Scientist: The target is a cytochrome c domain-containing protein from Alphaproteobacteria: MMDKLRSFVVLAAVALGAGAVEAQEFPEGEKIYQKVCRNCHGPKARGVGSFPKLVGFSAEYLADRLKQYRAGETVGPNSALMKPVSVKLSDEEIQDLAGYVANTFP

The starting binder is a nanobody, numbered sequentially along its chain: QVQLQESGGGLVQAGGSLRLSCAASGSTFSLTMMGWYRQAPGKQRELVAVINSAFIYYADSVKGRFTISRDNAKNTVYLQMDSLRPEDTAVYYCNALNPDDETKEYWGQGTQVTVSS

Computed backbone of the complex, before any changes:
Amino acid sequence: MMDKLRSFVVLAAVALGAGAVEAQEFPEGEKIYQKVCRNCHGPKARGVGSFPKLVGFSAEYLADRLKQYRAGETVGPNSALMKPVSVKLSDEEIQDLAGYVANTFP
Amino acid sequence: QVQLQESGGGLVQAGGSLRLSCAASGSTFSLTMMGWYRQAPGKQRELVAVINSAFIYYADSVKGRFTISRDNAKNTVYLQMDSLRPEDTAVYYCNALNPDDETKEYWGQGTQVTVSS
Repeated sequence: MMDKLRSFVVLAAVALGAGAVEAQEFPEGEKIYQKVCRNCHGPKARGVGSFPKLVGFSAEYLADRLKQYRAGETVGPNSALMKPVSVKLSDEEIQDLAGYVANTFP
Repeated sequence: QVQLQESGGGLVQAGGSLRLSCAASGSTFSLTMMGWYRQAPGKQRELVAVINSAFIYYADSVKGRFTISRDNAKNTVYLQMDSLRPEDTAVYYCNALNPDDETKEYWGQGTQVTVSS
């Protein structure tokens, strides 16, 4: 079942060529990352010193962490900076941002 | 390479004011975030204020009393500290980031602020 489904999805994506361009696109997440998040996490999300990397995290983990920061939780010396970044984000923007980061910086 | 130099610290009575400056020199054109941290004796360093193109942040303990500002032409960040309290006594450190591909975090050597009661 799963192997056939995965194979058909892969083949369909190859067959649709142009449609594969839109798979896992996160346009609002990309906009938010490039405008805001990049300033501290870097253009490749590798972080620096006191500002953590974001590479290698699942979208679910990143979304949950963003919700925690929006609620005002802190987990480290610089994490208070995540509140002004996150407080205005809707749940949809959080999901798109988390998807963008997880997909772009695996 | 970037160097950060703080100035403006000193001894002041409670209720007084000080203005800290942090001048950045070297390859400064890519600095996108600058900020102030402080460390009191026997305590961990804590974030005080941050300025970048997206937002300004203040720690709750300093809101309404401290103002951060930046002069991009001089590559200098300032911390205006009004209504100073003895608990503001600390070494104040300037911090700056270059977020480009070789992202670097830079720190000054610190300037002492002492607020007497």

Where do they meet?

Colleague: The site spans target residues K35 to F51 and N78 to V85, a mix of helices and loops. The binder's CDR1 and CDR3 lie against the first stretch, while CDR2 and the framework reach the second. Every structure and binding effect here is computed, not measured.

Scientist: What happens with Y to V at position 57 and D to R at 100?

Colleague: That mutant is predicted to bind more weakly, with no reliable pose. Valine probably covers less of target A80, L81 and P84 than tyrosine, and arginine replaces a salt bridge to target R38 with like charges.

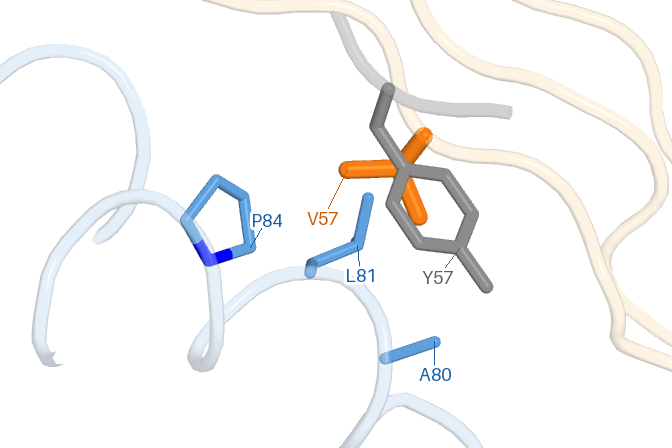
Y to V at 57 beside target A80, L81 and P84, with the old side chain gray, the new orange and target residues blue. Here and below, any dashes link polar atoms that lie close in one sampled model; the text counts only contacts that most of the models share.

Scientist: And S to G at 53, L to G at 97 and T to D at 103?

Colleague: The modelled interface deteriorates sharply, and the pose is uncertain. Binder L97 normally rests on target C40, V48 and F51, so glycine may leave a cavity, while aspartate could put a charge against V48.

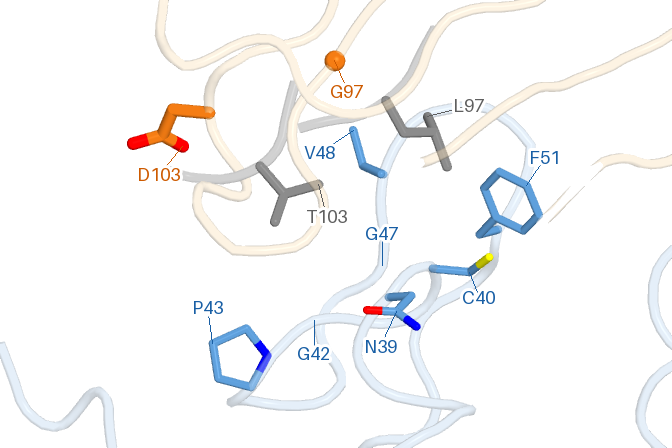
L to G at 97 and T to D at 103, with target C40, V48 and F51.

Scientist: What about A to G at 54, L to F at 97 and D to E at 101?

Colleague: Predicted binding is much weaker, without a dependable pose. Phenylalanine may crowd leucine's space. The other mutations could disturb packing on target V36 and a salt bridge to target K44.

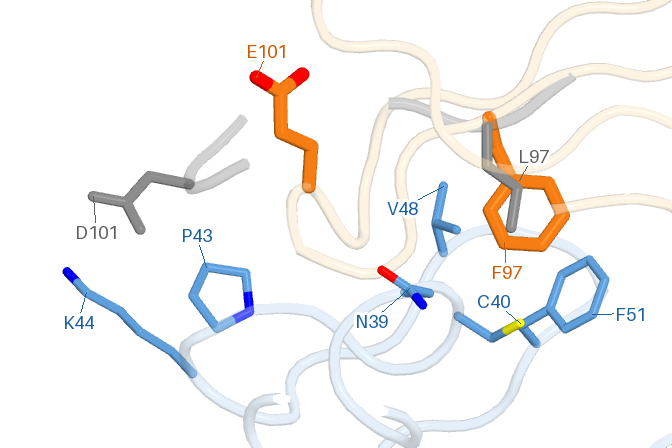
L to F at 97 and D to E at 101, overlaid on the earlier pose, with target K44 and F51.

Scientist: Suppose L to F at 97 comes with N to T at 95 and D to E at 100?

Colleague: Again the modelled interface deteriorates badly, with no settled pose. Binder N95 has no steady contact to lose and glutamate preserves the charge near target R38, so the recurring phenylalanine is my suspect.

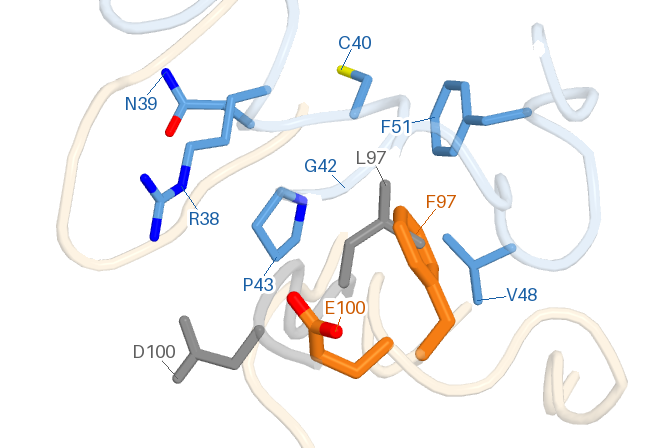
L to F at 97 and D to E at 100, with target R38, C40 and F51.

Scientist: How about T to N at 32, A to S at 54 and T to R at 103?

Colleague: Predicted binding is about unchanged, so the starting design remains the current lead. Binder N32 gains a hydrogen bond to target N39, but S54 only grazes target V36, and R103 leaves target V48 for the like-charged R46. These effects may cancel.

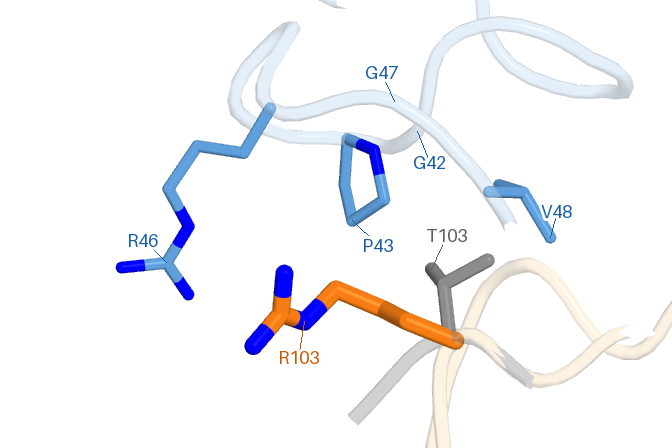
T to R at 103, with target R46 and V48.

Scientist: And T to V at 32 with E to P at 105?

Colleague: This mutant is predicted to bind far more weakly, and its placement is unclear. Binder E105 hydrogen-bonds to target S50, including its backbone, and packs against F51. Proline cannot reproduce those bonds and may distort the strand.

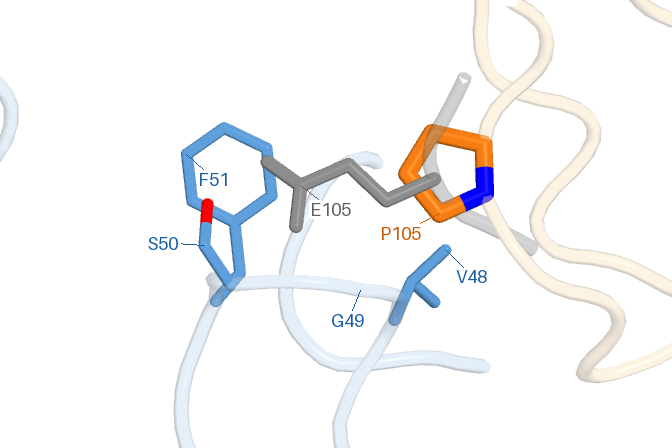
E to P at 105, with target S50 and F51.

Scientist: What of M to L at 33, P to F at 99 and T to P at 103?

Colleague: The modelled interface improves, making this the current lead. Binder P99 meets only target N39, whereas F99 spreads across C40, H41, G42, P43, G47 and V48. A flat ring plausibly suits that glycine-containing loop. Binder P103 keeps the V48 contact, N52 gains one with N39, and L33 touches less than methionine. No mutation is isolated here.

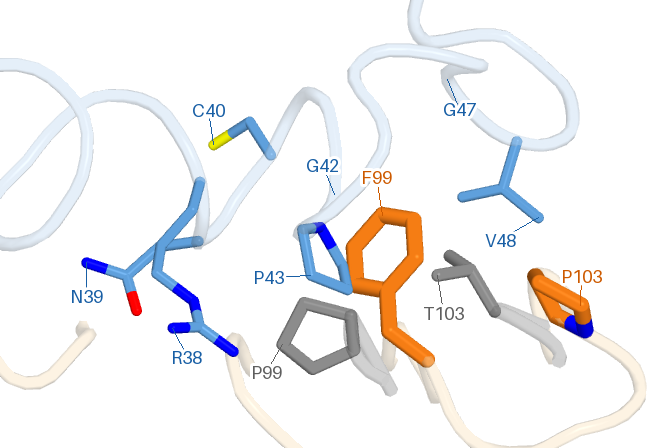
P to F at 99 and T to P at 103, with target C40, P43 and V48.

Scientist: From there, L to R at 33 and Y to F at 57?

Colleague: Much weaker binding is predicted. Binder F57 keeps tyrosine's partners, but R33 presses against target C40 and F51, where a charge is probably costly to bury. Binder F99 also loses target G47.

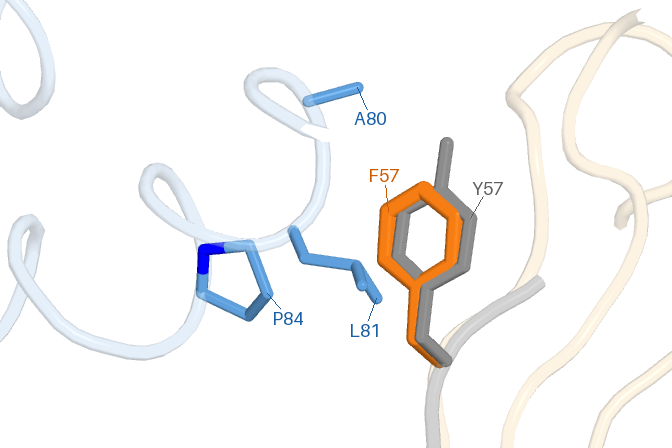
Y to F at 57, with target A80, L81 and P84.

Scientist: What about F to P at 99, P to T at 103 and K to E at 104?

Colleague: The modelled interface deteriorates greatly. Position 99 retreats to target N39, and binder E105 loses its packing on target G49 and F51. Contacts at 103 and 104 are unchanged, which points toward the missing ring.

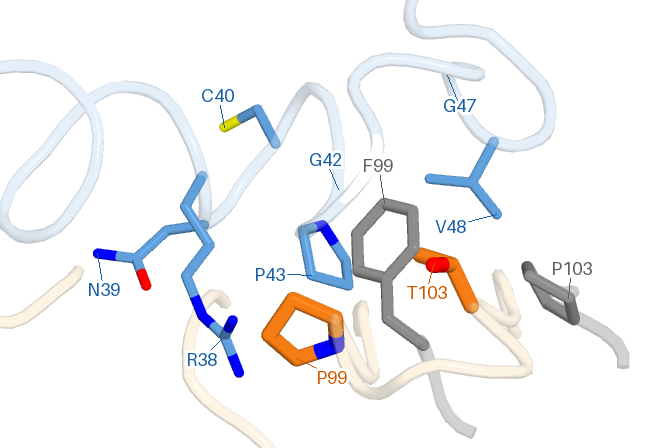
F to P at 99 and P to T at 103, with target N39, P43 and V48.

Scientist: And T to G at 32, Y to W at 57 and F to Q at 99?

Colleague: That is predicted to bind much more weakly. Glycine gives up threonine's hydrogen bond to the target N39 backbone, and glutamine merely brushes N39, abandoning the loop. Tryptophan keeps tyrosine's contacts, so the other two look likelier causes.

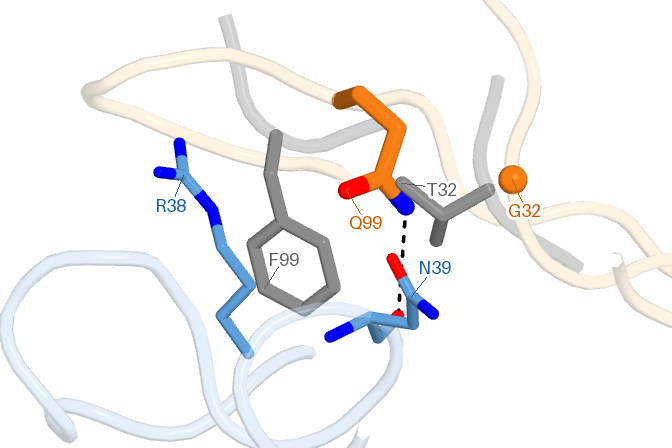
F to Q at 99 and T to G at 32, with the old binder overlaid on the new pose, near target R38 and N39.

Scientist: How do V to L at 50 and F to Y at 55 fare?

Colleague: The modelled interface deteriorates substantially. Binder L50 still meets target L81, and Y55 trades target V36 for P84 while keeping V85. Elsewhere, hydrogen bonds from binder T32 to target N39 and binder Y37 to target N78 disappear. Extra bulk may shift the binder.

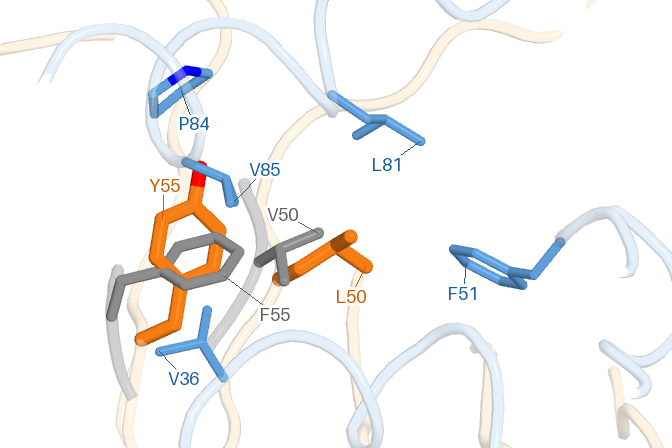
F to Y at 55 and V to L at 50, with target V36, L81, P84 and V85.

Scientist: And S to Y at 53 with E to D at 105?

Colleague: Predicted binding is far weaker. Tyrosine adds hydrogen bonds to target N39 and the K35 backbone, but aspartate, apparently too short, loses those to target S50. Binder N52 and A54 lose their packing too.

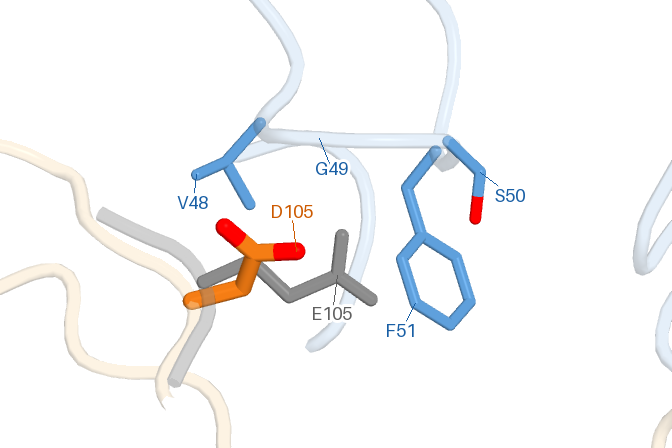
E to D at 105, with target V48, G49, S50 and F51.

Scientist: What about N to R at 52, F to L at 55 and F to Y at 99?

Colleague: The modelled interface deteriorates severely, and no trustworthy pose emerges. Arginine may crowd target N39, leucine may cover V36 and V85 poorly, or tyrosine's hydroxyl may not fit the loop.

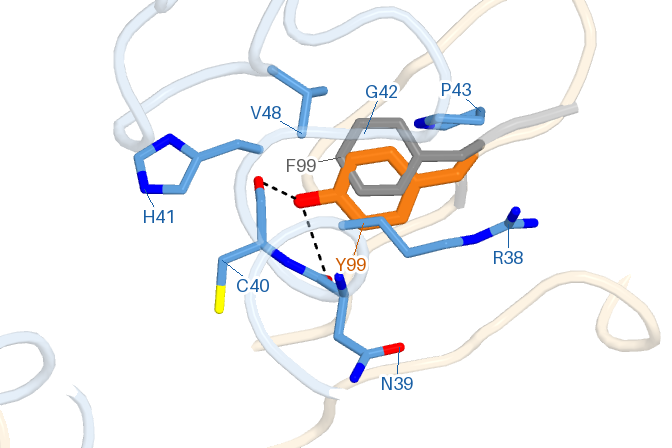
F to Y at 99, with target C40, H41, G42 and P43.

Scientist: And S to P at 53 alone?

Colleague: It is predicted to bind more tightly and becomes the current lead. Serine only skims target K35 and N39, while proline packs against N39 and may stiffen CDR2. Binder L33 gains target F51, though F99 loses target G47.

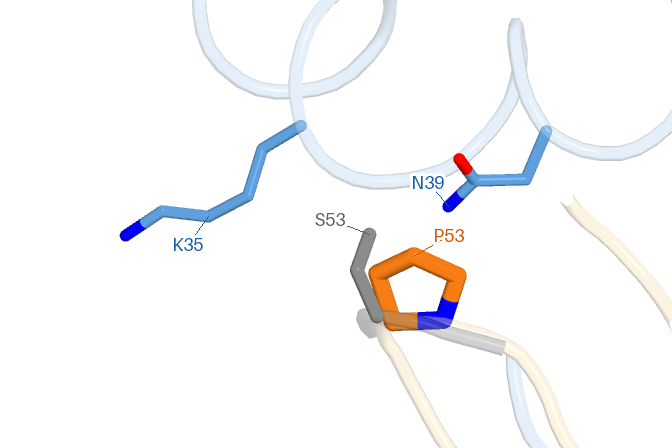
S to P at 53, with target K35 and N39.

Scientist: What do L to I at 33 and V to L at 50 do?

Colleague: Together they are predicted to bind much more weakly. Position 33 moves from target F51 to N39 and C40, while L50 reaches F51. The bond from binder Y37 to target N78 vanishes, as in the earlier L50 mutant, suggesting leucine is too large here.

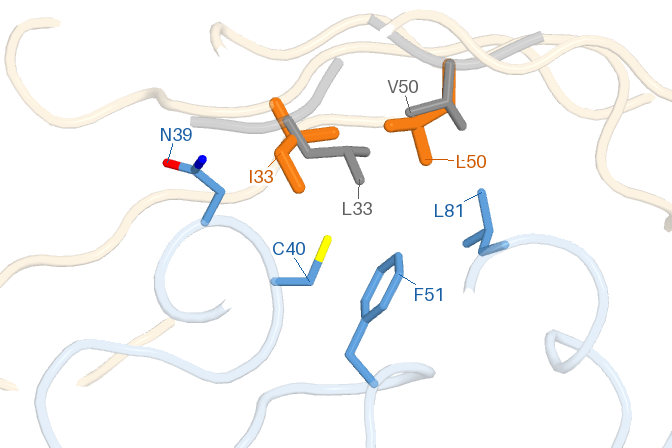
L to I at 33 and V to L at 50, with target N39, C40, F51 and L81.

Scientist: And F to P at 99 with K to Q at 104?

Colleague: The modelled interface deteriorates. Position 104 still just grazes target V48, but proline again forfeits the loop, and binder L33 and E105 both lose target F51. The ring seems to help seat the neighboring contacts.

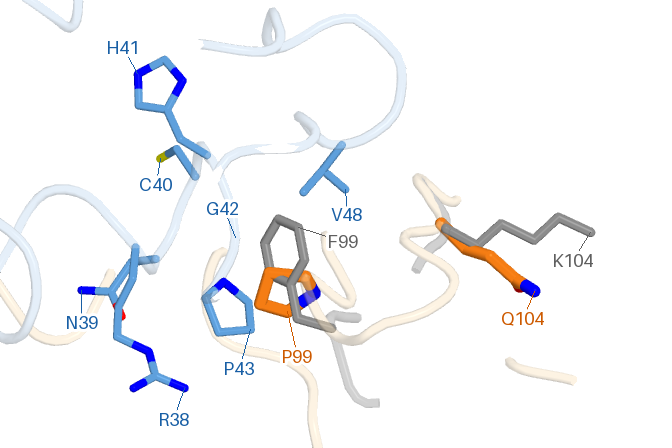
F to P at 99 and K to Q at 104, with target N39, P43 and V48.

Scientist: How about L to D at 31 and Y to F at 57?

Colleague: Weaker binding is predicted. Binder F57 loses target P84, and D31 comes close to target N39. Binder N52 gains a hydrogen bond to N39 while T32 loses its own. Either mutation could be responsible.

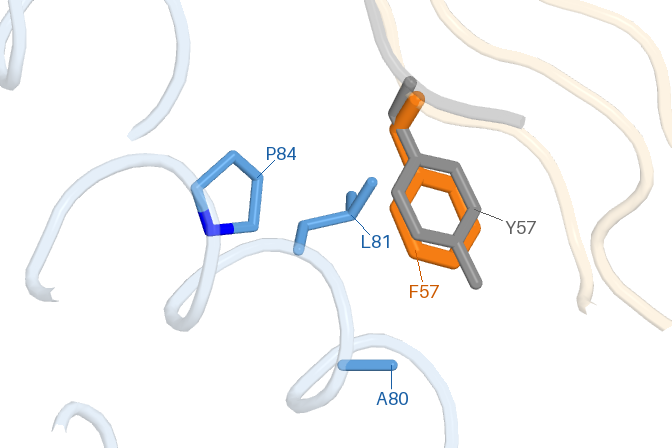
Y to F at 57, with target A80, L81 and P84.

Scientist: And L to I at 31 with N to T at 52?

Colleague: The modelled interface improves, so both carry into the current lead. The contacts don't explain it: position 31 has no steady partner either way, and threonine sits against target N39 as asparagine does.

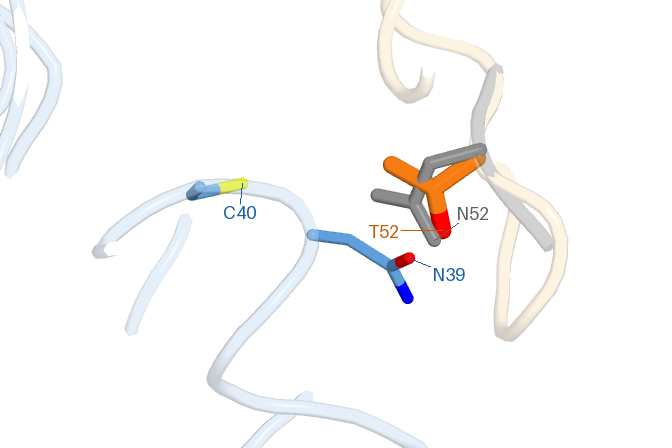
N to T at 52, with target N39 and C40.

Scientist: What about Y to N at 58 and K to E at 104?

Colleague: Predicted binding holds about level, and the current lead stays. Position 58 makes no lasting contact, and 104 only brushes target V48 with either charge, so both seem peripheral.

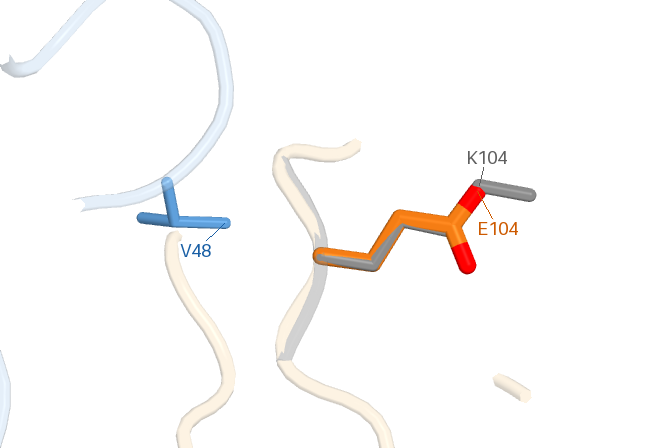
K to E at 104, with target V48.

Scientist: Which design is best overall?

Colleague: The one carrying I31, L33, T52, P53, F99 and P103. It has a confident modelled interface and is predicted to bind far more tightly than the start: QVQLQESGGGLVQAGGSLRLSCAASGSTFSITLMGWYRQAPGKQRELVAVITPAFIYYADSVKGRFTISRDNAKNTVYLQMDSLRPEDTAVYYCNALNFDDEPKEYWGQGTQVTVSS

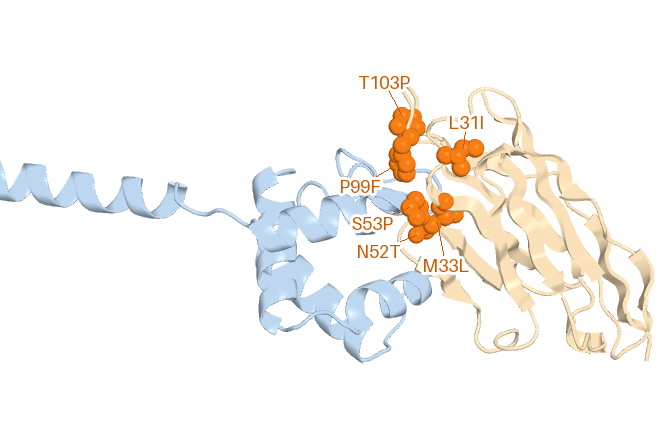
The final complex, with the target pale blue, the binder pale orange and side chains differing from the start as orange spheres.

Scientist: So what does this target want from a binder?

Colleague: The predictions favor a hydrophobic center: phenylalanine at 99 over target C40 to P43 and V48, with leucines at 97 and 33 against target F51. Binder L47, V50, F55 and Y57 cover the nonpolar patch from target A80 to V85. Around target N39 they favor compact side chains, namely binder T32, T52 and P53. Hydrogen bonds from binder E105 to target S50 and binder Y37 to target N78 complete the interface.

They disfavor removing the ring at 99, resizing 97, enlarging 50, putting a charge at 33, or shortening 105. Those cautions are inferences from combined mutations, since only the proline at 53 is isolated.